# Designing a minibinder against a beta-lactamase domain protein

The target is a beta-lactamase domain protein from Halobacteria, possibly one domain of it: MRIPWNIESHLREEQVGTEVADGVYQLCSTMTNMYLIEGDDGLTLVDAGLPAHMDLLQAGLERIEADISDINAVILTHIDPDHIGLAEPLRKEGIPVWVHEDGEEVALEGLGKPPIGFFLLMWRPAFVRFIRALMKDGMGDEEPIAEVNTFTEGQVLDVPGQPEVIHTPGHREGHCSFWLPDSRILFAGDALITLDIMSGKAVDPEPVRGGDLFNFNKEQQEDSARKLATLGQVSLLPGHVDPWRGDLGELYSPAD

The starting design is a 92-residue minibinder: MEEEDEEELAEIIEFIAKYLKYFKKYYDVKGVELEYDDDTLKIKVYFYDPDDPDDYYVFTFTIPLKGRDEEEVLVDFLKKLNEAFLEYLKER

A model of the two together, with the target as the first chain:
């Protein structure tokens, strides 16, 4: 007899250039988000999905009456297989790719071995469905990024939308979120997501679960969540699944 | 109906092959062999000895398909691969 897991699908309805905030468009397939930020003189792409997501990007651009040549920059929240899939292809098109300086080495050299604990969970049905979906979209086929530009905490990037960098380590050492202060839009990356990755259940914003299986440092994750909570009321655009709107301070009260 | 069964089988084999490709990429895998016969997948995984490139560890296992859905087959495959890998790590 198999013990039932209370598992909902990790997969969500595809989003193909859905406007989720003024001048900000969501691209989502499987469960991974990319975002387009519309500025006066072009577009900024936040994260780069999986290798198979080029068709998703092109369809989203077409819907907003743009094309790849309108993208002035790719800015990456972190270096994971499901967030860098289009980075090197787009760089080959002449589009600069930006990462946090702590992610530069991994971006240039490529991803290392998965942790051994990763394989211990792969045979469970929820992870089989999860990994199967990601592998269909090309997880593991991503190219190392041949050249990157770097940013650091507090930098306002000179790209469409003028996002401000917030260093939010924990999920990865070089993880960053991007902040648009005038519109109060937070591209949280995987510092806060609206998916319980262990169950597939939709949740209010929380750090990626799974401890050392999926994350570099749990204490840093929690510190970064509290750091983002100081922003208060936001439109939160996570690295995975549904946008959220609310007061992060109500979720992550200081000092317990 | 038989066309759907052939597509499902192809998807199972495609997943197994792709998973083993990544596994090989990261974990000293010399090669893999897949054979399908009589509703059974037979899989061999060859691991290099990291201290002696002329030596090998070979693990063989079978995955029955009859009467099982795709998820049951894939879970069985991944479980057996995981057991082989842990045994290899313990013995090397």
């Amino acid at each position: 007899m198999r013990i039932p897991w209370n598992i909902e699908s990790h997969l969500r309805e595809e989003q193909v250039g859905t406007e989720v905030a003024d001048g900000v468009y969501q691209l989502c397939s499987t469960m991974t988000n990319m975002y387009l930020i519309e500025g006066d003189d072009g577009l900024t792409l936040v994260d780069a999905g999986l290798p198979a997501h080029m068709d998703l990007l092109q369809a989203g651009l077409e819907r907003i009456e743009a094309d790849i040549s309108d993208i002035n920059a790719v800015i990456l929240t972190h270096i994971d297989p499901d967030h860098i899939g289009l980075a090197e292809p787009l760089r080959k098109e002449g589009i600069p790719v930006w990462v946090h300086e702590d992610g530069e080495e991994v971006a240039l050299e490529g991803l290392g071995k998965p942790p051994i604990g990763f394989f211990l969970l792969m045979w469970r049905p929820a992870f089989v469905r999860f990994i199967r979906a990601l592998m269909k979209d090309g997880m593991g086929d991503e190219e190392p990024i041949a050249e990157v530009n770097t940013f650091t905490e507090g930098q306002v990037l000179d790209v469409p939308g003028q996002p401000e960098v917030i260093h939010t380590p924990g999920h990865r050492e070089g993880h960053c979120s991007f902040w648009l202060p005038d519109s109060r839009i937070l591209f949280a990356g995987d510092a806060l997501i609206t998916l319980d990755i262990m169950s597939g259940k939709a949740v209010d914003p929380e750090p990626v679960r799974g401890g050392d299986l999926f994350n570099f440092n749990k204490e840093q994750q929690e510190d970064s969540a509290r750091k983002l909570a100081t922003l208060g009321q936001v439109s939160l655009l996570p690295g995975h699944v549904d946008p959220w709107r609310g007061d992060l301070g109500e979720l992550y009260s200081p000092a317990d | 109906m038989e066309e759907e069964d052939e597509e499902e089988l192809a998807e199972i084999i495609e997943f197994i092959a792709k998973y083993l490709k990544y596994f090989k990429k990261y974990y000293d895998v010399k090669g893999v062999e897949l054979e399908y016969d009589d509703d059974t997948l037979k899989i061999k995984v060859y691991f290099y000895d990291p201290d002696d490139p002329d030596d090998y560890y070979v693990f063989t296992f079978t995955i029955p398909l009859k009467g099982r859905d795709e998820e049951e087959v894939l879970v069985d495959f991944l479980k057996k691969l995981n057991e082989a890998f842990l045994e290899y790590l313990k013995e090397r």

The site spans target residues Leu111 to Asp141, where helices and loops present greasy side chains such as Phe119, Met122, Trp123 and Met135 alongside the charged Arg129, Arg132 and Asp141. The binder faces it with two helices. Every structure and outcome here is computed by a model, and none is measured.

Each trial mutates the working design, the best binder so far, and is compared with it.

## Trial 1: F15P and F85H

Binder Phe15, in helix 1, rests on target Arg132 and Met135, while Phe85, in helix 2, meets target Ile116. What happens when they become proline and histidine?

Prediction: A large loss, with no reliable placement of the binder. Proline may disrupt the helix, and histidine is more polar than phenylalanine, but their effects cannot be separated.

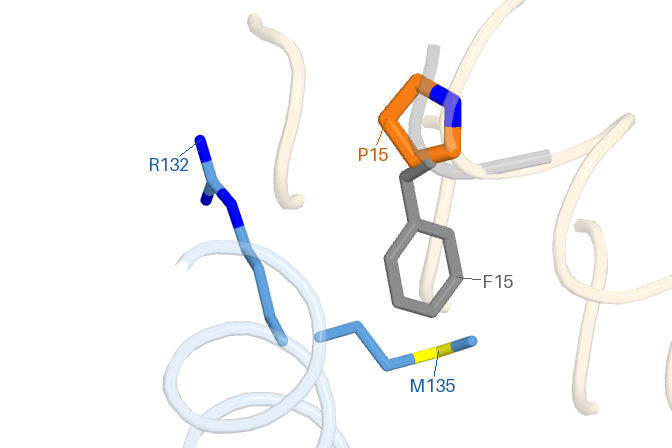
F15P near target Arg132 and Met135, with the old side chain gray, the new one orange and target residues blue. In every panel, a dashed line is a polar contact in that particular model; only those that persist from model to model count as bonds in the text.

## Trial 2: E70R and E71Q

In helix 2, Glu70 forms a salt bridge with target Arg132. Glu71 forms one with target Arg129 and also touches Pro125. What follows from reversing one charge and neutralizing the other?

Prediction: Affinity is expected to fall, and the binder's position becomes uncertain. The target's arginines probably favor acidic partners, and Arg70 may add repulsion.

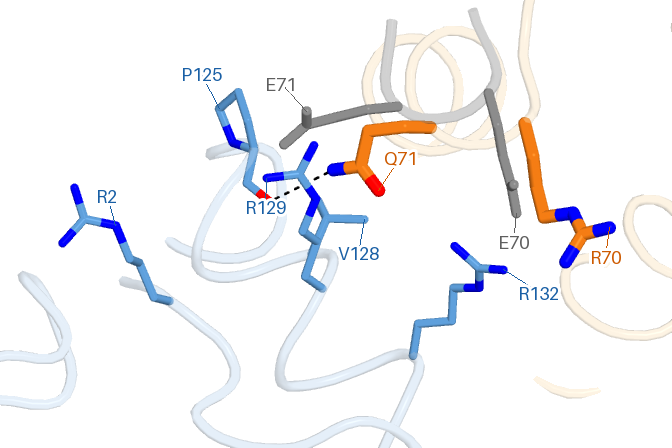
E70R and E71Q with target Pro125, Arg129 and Arg132.

## Trial 3: V75M

Val75, in helix 2, sits against target Pro125. How does a longer hydrophobic side chain fare?

Prediction: Methionine is predicted to diminish binding. No dependable pose emerges, so crowding against the target's proline is only a possible explanation.

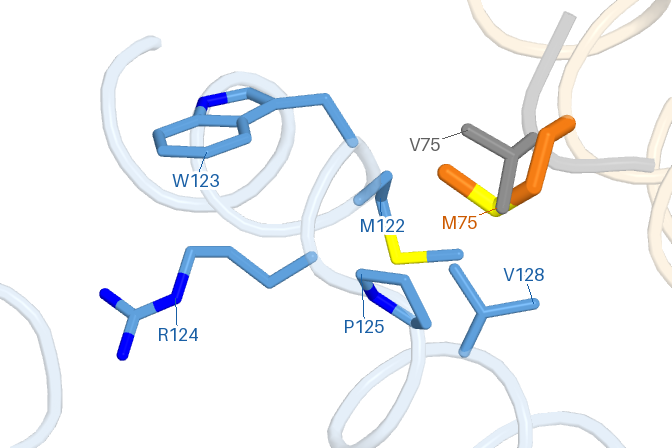
V75M with target Trp123, Pro125 and Val128.

## Trial 4: L86V

Leu86, late in helix 2, contacts target Leu120. What does shortening it to valine do?

Prediction: Predicted affinity stays about level. Valine only grazes target Leu120, which suggests that this contact contributes little. The working design keeps leucine.

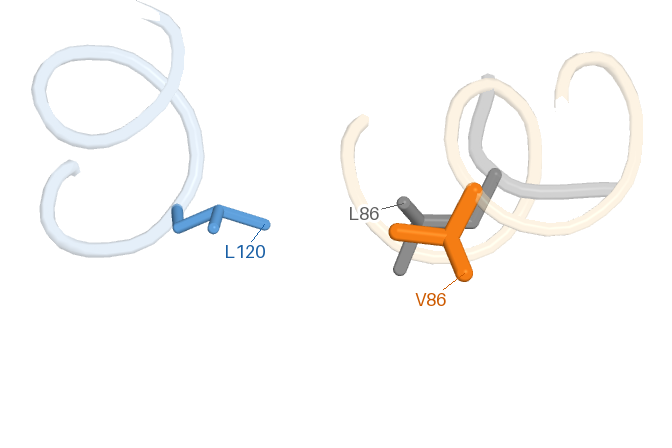
L86V beside target Leu120.

## Trial 5: F15M and Y22K

Phe15 covers target Arg132 and Met135. Further along helix 1, Tyr22 lies against target Met135, Met139 and Gly140, hydrogen bonding to Asp141 and the Met139 backbone. How do flexible chains compare with these rings?

Prediction: Predicted affinity falls sharply, and the model cannot settle on a complex. Both mutations remove a broad surface from around target Met135, and either could be responsible.

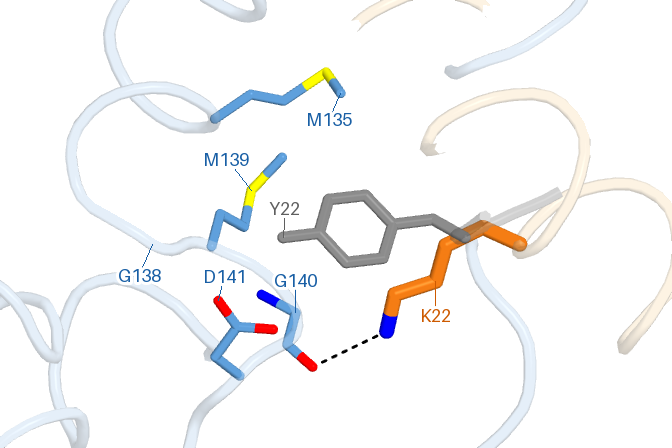
Y22K with target Met135, Met139, Gly140 and Asp141.

## Trial 6: Y26V and V75Y

Tyr26, at the end of helix 1, lies along target Gly112, Lys113 and Pro114. Val75 touches target Pro125. What if the two binder residues trade identities?

Prediction: The exchange is expected to reduce affinity and leaves the docking unclear. Valine may be too short to reach the target loop, while tyrosine, like methionine earlier, may be too large for position 75.

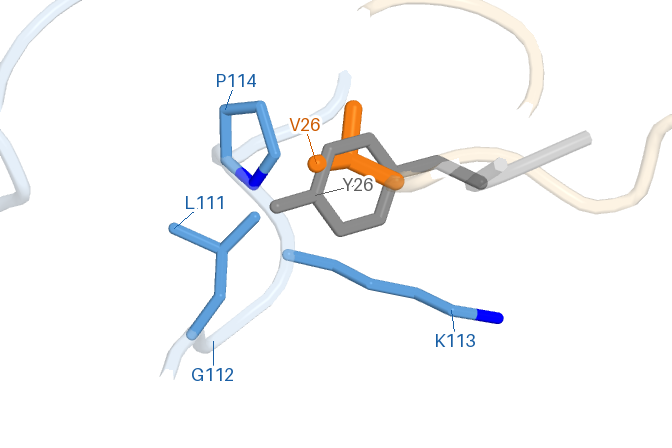
Y26V with target Gly112, Lys113 and Pro114.

## Trial 7: F15H and E70Q

Phe15 and Glu70 approach target Arg132 from different helices, the first by packing and the second through a salt bridge. What do histidine and glutamine make of these roles?

Prediction: The pair is predicted to diminish binding greatly, and no trustworthy pose remains. Weakening both the hydrophobic and the charged contacts with one arginine is a plausible cause.

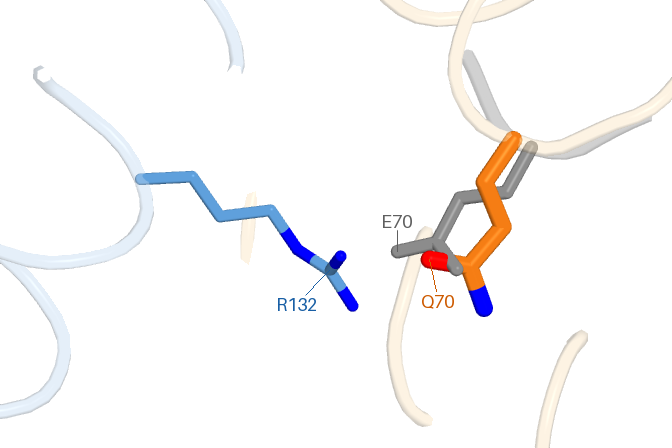
E70Q near target Arg132, with the variant laid onto the earlier design's pose.

## Trial 8: L74R

Leu74, in helix 2, leans on target Val128. How does arginine behave here?

Prediction: A loss is predicted, with the binding geometry unresolved. A long, positive side chain near target Arg132 probably meets repulsion.

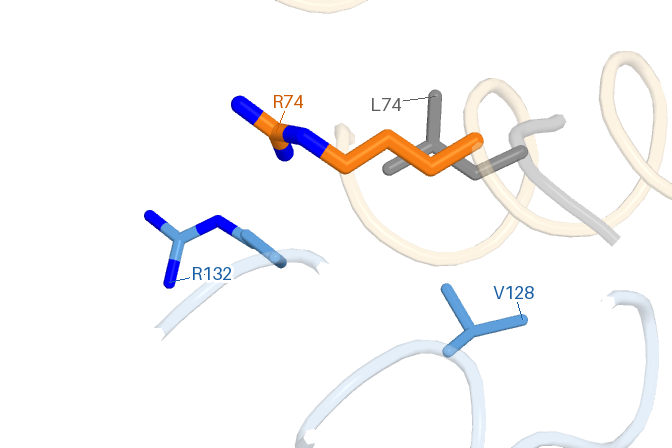
L74R with target Val128 and Arg132.

## Trial 9: K25H and N82I

Lys25, in helix 1, only brushes target Gly140, while Asn82, in helix 2, contacts target Leu120. What do histidine and isoleucine bring?

Prediction: Predicted affinity falls, and the binder has no well-defined placement. Isoleucine would seem a natural partner for leucine, so the contacts do not explain this result.

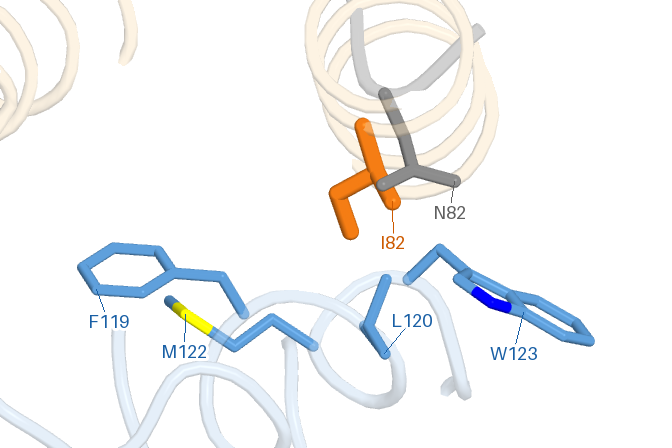
N82I with target Phe119, Leu120, Met122 and Trp123.

## Trial 10: F15L and E71T

Phe15 meets target Arg132 and Met135, and Glu71 touches target Pro125 while pairing with Arg129. What comes of a smaller hydrophobe and a neutral hydroxyl?

Prediction: Together they are expected to reduce affinity, again without a reliable pose. The missing ring or the missing charge could matter. Every Phe15 replacement has come with another mutation, so its own contribution remains uncertain.

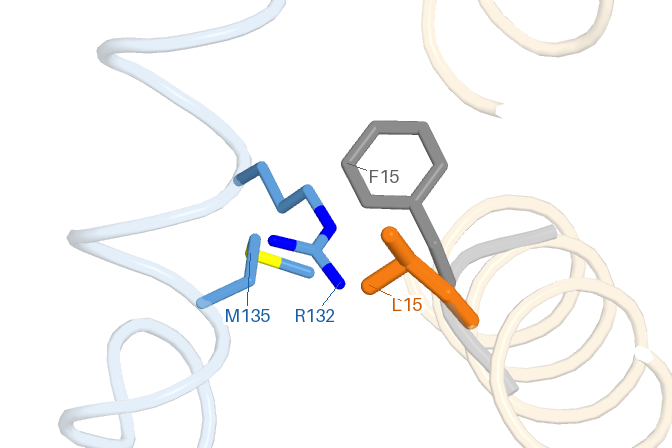
F15L with target Arg132 and Met135.

## Trial 11: K21L and K25E

In helix 1, Lys21 has no lasting contact with the target, and Lys25 skims target Gly140. What happens when one turns hydrophobic and the other acidic?

Prediction: These mutations are predicted to diminish binding and leave the complex poorly defined. Direct contacts explain little, though a more negative helix might repel target Asp141.

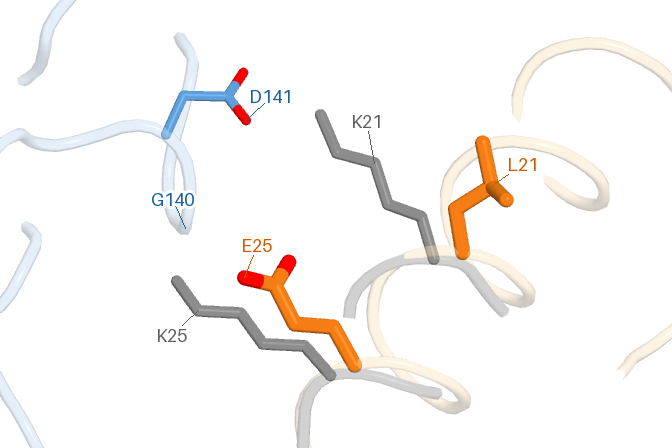
K21L and K25E near target Gly140 and Asp141, with the variant laid onto the earlier design's pose.

## Trial 12: Y19K

Tyr19, in helix 1, nestles among target Phe119, Met122 and Met135. How does lysine, long but charged, compare?

Prediction: A large predicted loss follows, and no convincing pose is found. This single mutation probably trades a well-fitted ring for a charge in greasy surroundings.

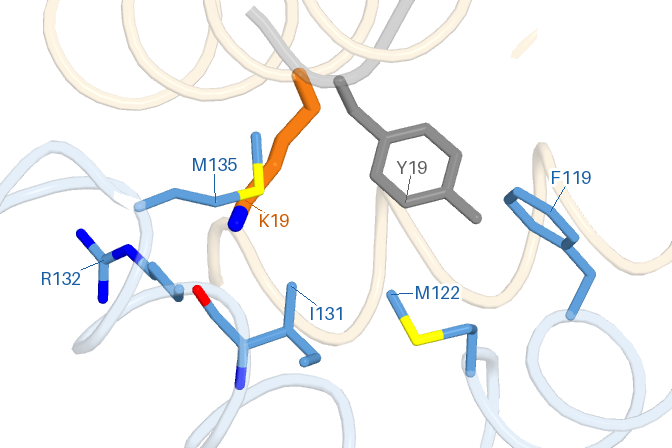
Y19K with target Phe119, Met122 and Met135, with the variant laid onto the earlier design's pose.

## Trial 13: Y27N

Tyr27, in the loop after helix 1, touches target Phe119 and hydrogen bonds to the Pro114 backbone. What does the smaller asparagine do?

Prediction: It is predicted to boost binding, and Y27N enters the working design. Asn27 still touches target Phe119 but lacks the hydrogen bond. Binder Tyr26 and Phe85 now reach Phe119, while binder Tyr19 leaves it and Tyr22 loses its bond to target Asp141. Removing the ring may let neighboring aromatics settle more favorably around Phe119.

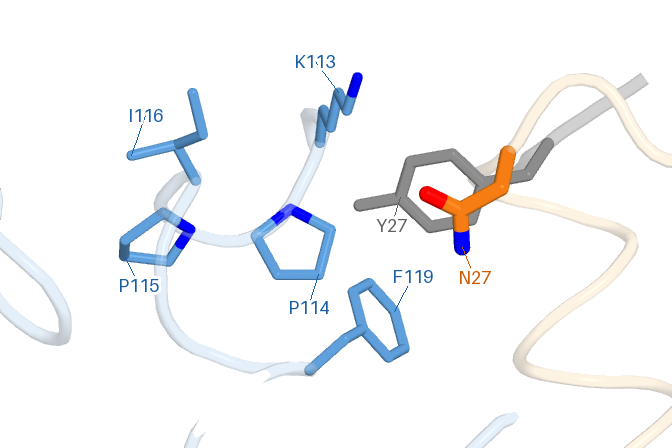
Y27N with target Pro114, Ile116 and Phe119.

## Trial 14: L78G

Leu78, midway along helix 2, presses against target Met122, Trp123 and Val128. What happens when its side chain is removed altogether?

Prediction: Predicted affinity rises sharply, and L78G joins the working design. Gly78 makes only glancing contact with target Met122 and Trp123. Binder Tyr19 gains a hydrogen bond to the target's Phe118 backbone, and Tyr22 reaches target Pro114. Meanwhile, binder Asn27 and Asn82 lose touch with target Phe119 and Trp123, respectively.

Glycine usually destabilizes helices, so the benefit probably comes from space: leucine may have held the binder away from a better fit.

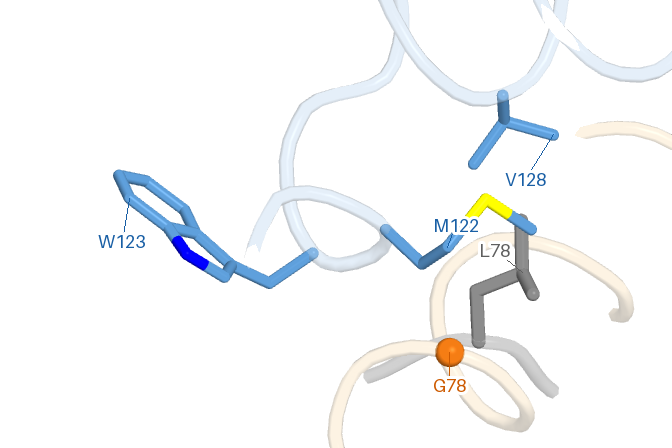
L78G with target Met122, Trp123 and Val128.

## Trial 15: Y26L

Tyr26 now contacts target Lys113, Pro114 and Phe119. How does leucine serve in its place?

Prediction: The mutation is expected to reduce affinity greatly. Leu26 retains target Lys113 and Phe119 but misses Pro114. Binder Tyr19 loses its hydrogen bond to the target's Phe118 backbone, although Glu71 gains packing against target Arg129. Aromatic rings stack well on proline, which may explain this result and fits the earlier one involving valine.

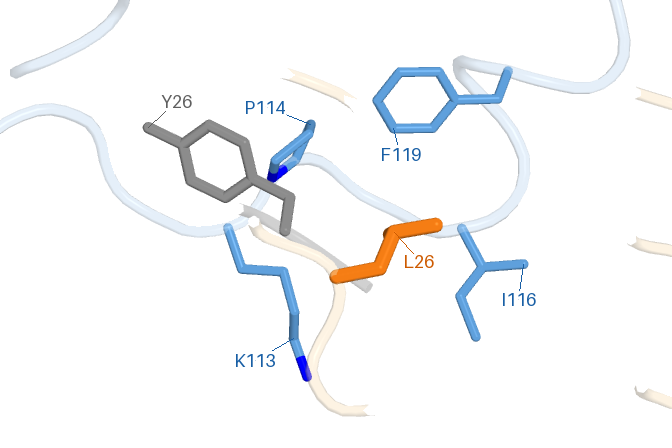
Y26L with target Lys113, Pro114 and Phe119, with the old binder laid onto the new pose.

## Trial 16: E71D and L74T

Glu71 forms a salt bridge with target Arg129, and Leu74 rests on target Val128. What do a shorter acid and a small polar residue do?

Prediction: A predicted gain carries both into the working design. Asp71 lies against target Arg129 and forms salt bridges with it and Arg132. Thr74 leaves target Val128 to touch and hydrogen bond with Arg132. Elsewhere, binder Lys18 bonds to the target's Met139 backbone and Asn82 meets target Met122 and Trp123, while binder Glu11 loses its salt bridge to Arg132.

Unlike the earlier mutations at these positions, the pair preserves the negative charge and offers the arginines short polar partners. That probably helps, though neither mutation can be credited alone.

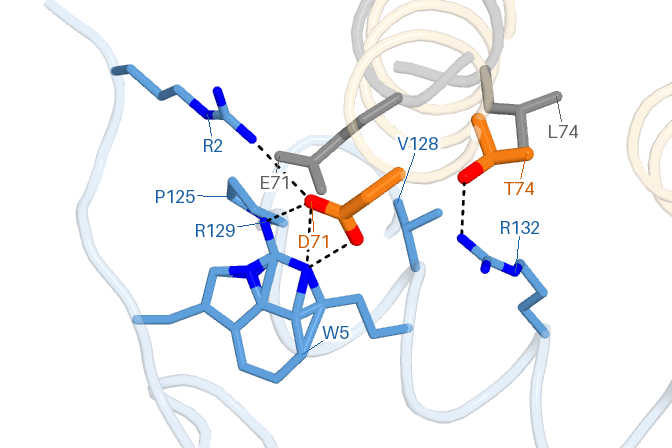
E71D and L74T with target Val128, Arg129 and Arg132.

## Trial 17: Y19D

Tyr19 now sits among target Met122, Ile131 and Met135 and hydrogen bonds to the Phe118 backbone. What does aspartate do here?

Prediction: Predicted affinity falls steeply, and the pose becomes unreliable. Since lysine also fares badly, this hydrophobic patch seems to disfavor either charge in place of the ring.

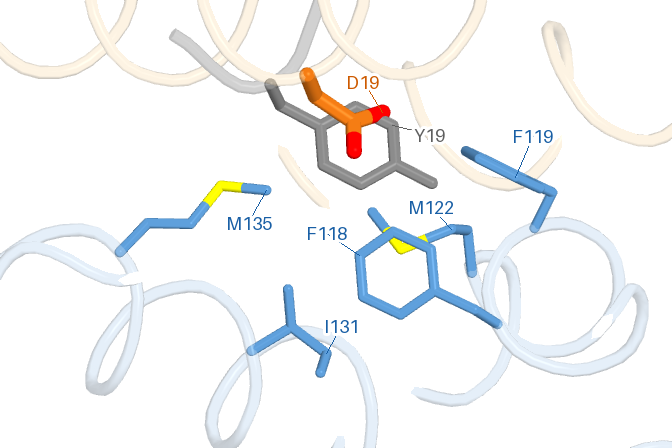
Y19D with target Phe118, Met122, Ile131 and Met135.

## The best design and what the target favors

The best design carries Y27N, E71D, L74T and L78G: MEEEDEEELAEIIEFIAKYLKYFKKYNDVKGVELEYDDDTLKIKVYFYDPDDPDDYYVFTFTIPLKGRDEDEVTVDFGKKLNEAFLEYLKER

It is predicted to bind far better than the starting design, with a confidently modelled interface.

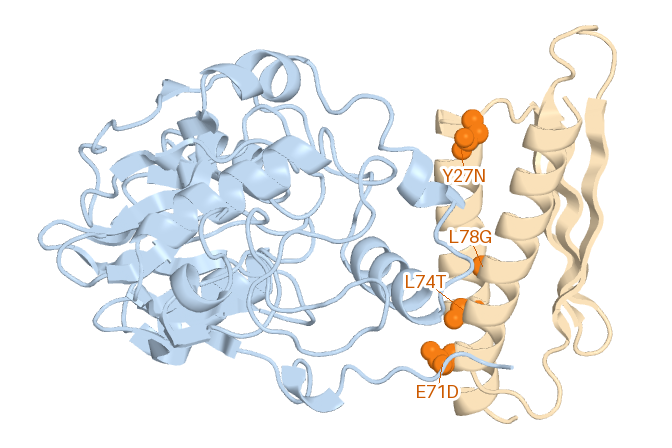
The final complex, with the target pale blue, the binder pale orange and side chains that differ from the start as orange spheres.

On binder helix 1, the predictions favor aromatic side chains. The clearest cases are Tyr19, against the target's Met122, Ile131 and Met135, and Tyr26, against its Pro114 and Phe119. Binder Phe15 and Tyr22 also look worth keeping, though they were changed only in pairs. Binder Lys18 supplies a salt bridge to target Asp141, and the smaller Asn27, again touching target Phe119 in the final model, is preferred to tyrosine.

On helix 2, the predictions favor acids at 70 and 71 and threonine at 74, facing target Arg129 and Arg132. They also favor compact residues near target Met122 to Val128, with valine at 75 and especially glycine at 78. Binder Phe85 covers target Ile116, Phe119 and Leu120, while position 86 tolerates leucine or valine.

The changes to avoid, by these predictions, are a charge at 19, loss of the ring at 26, extra bulk at 75, leucine at 78, and positive charge facing the target's arginines.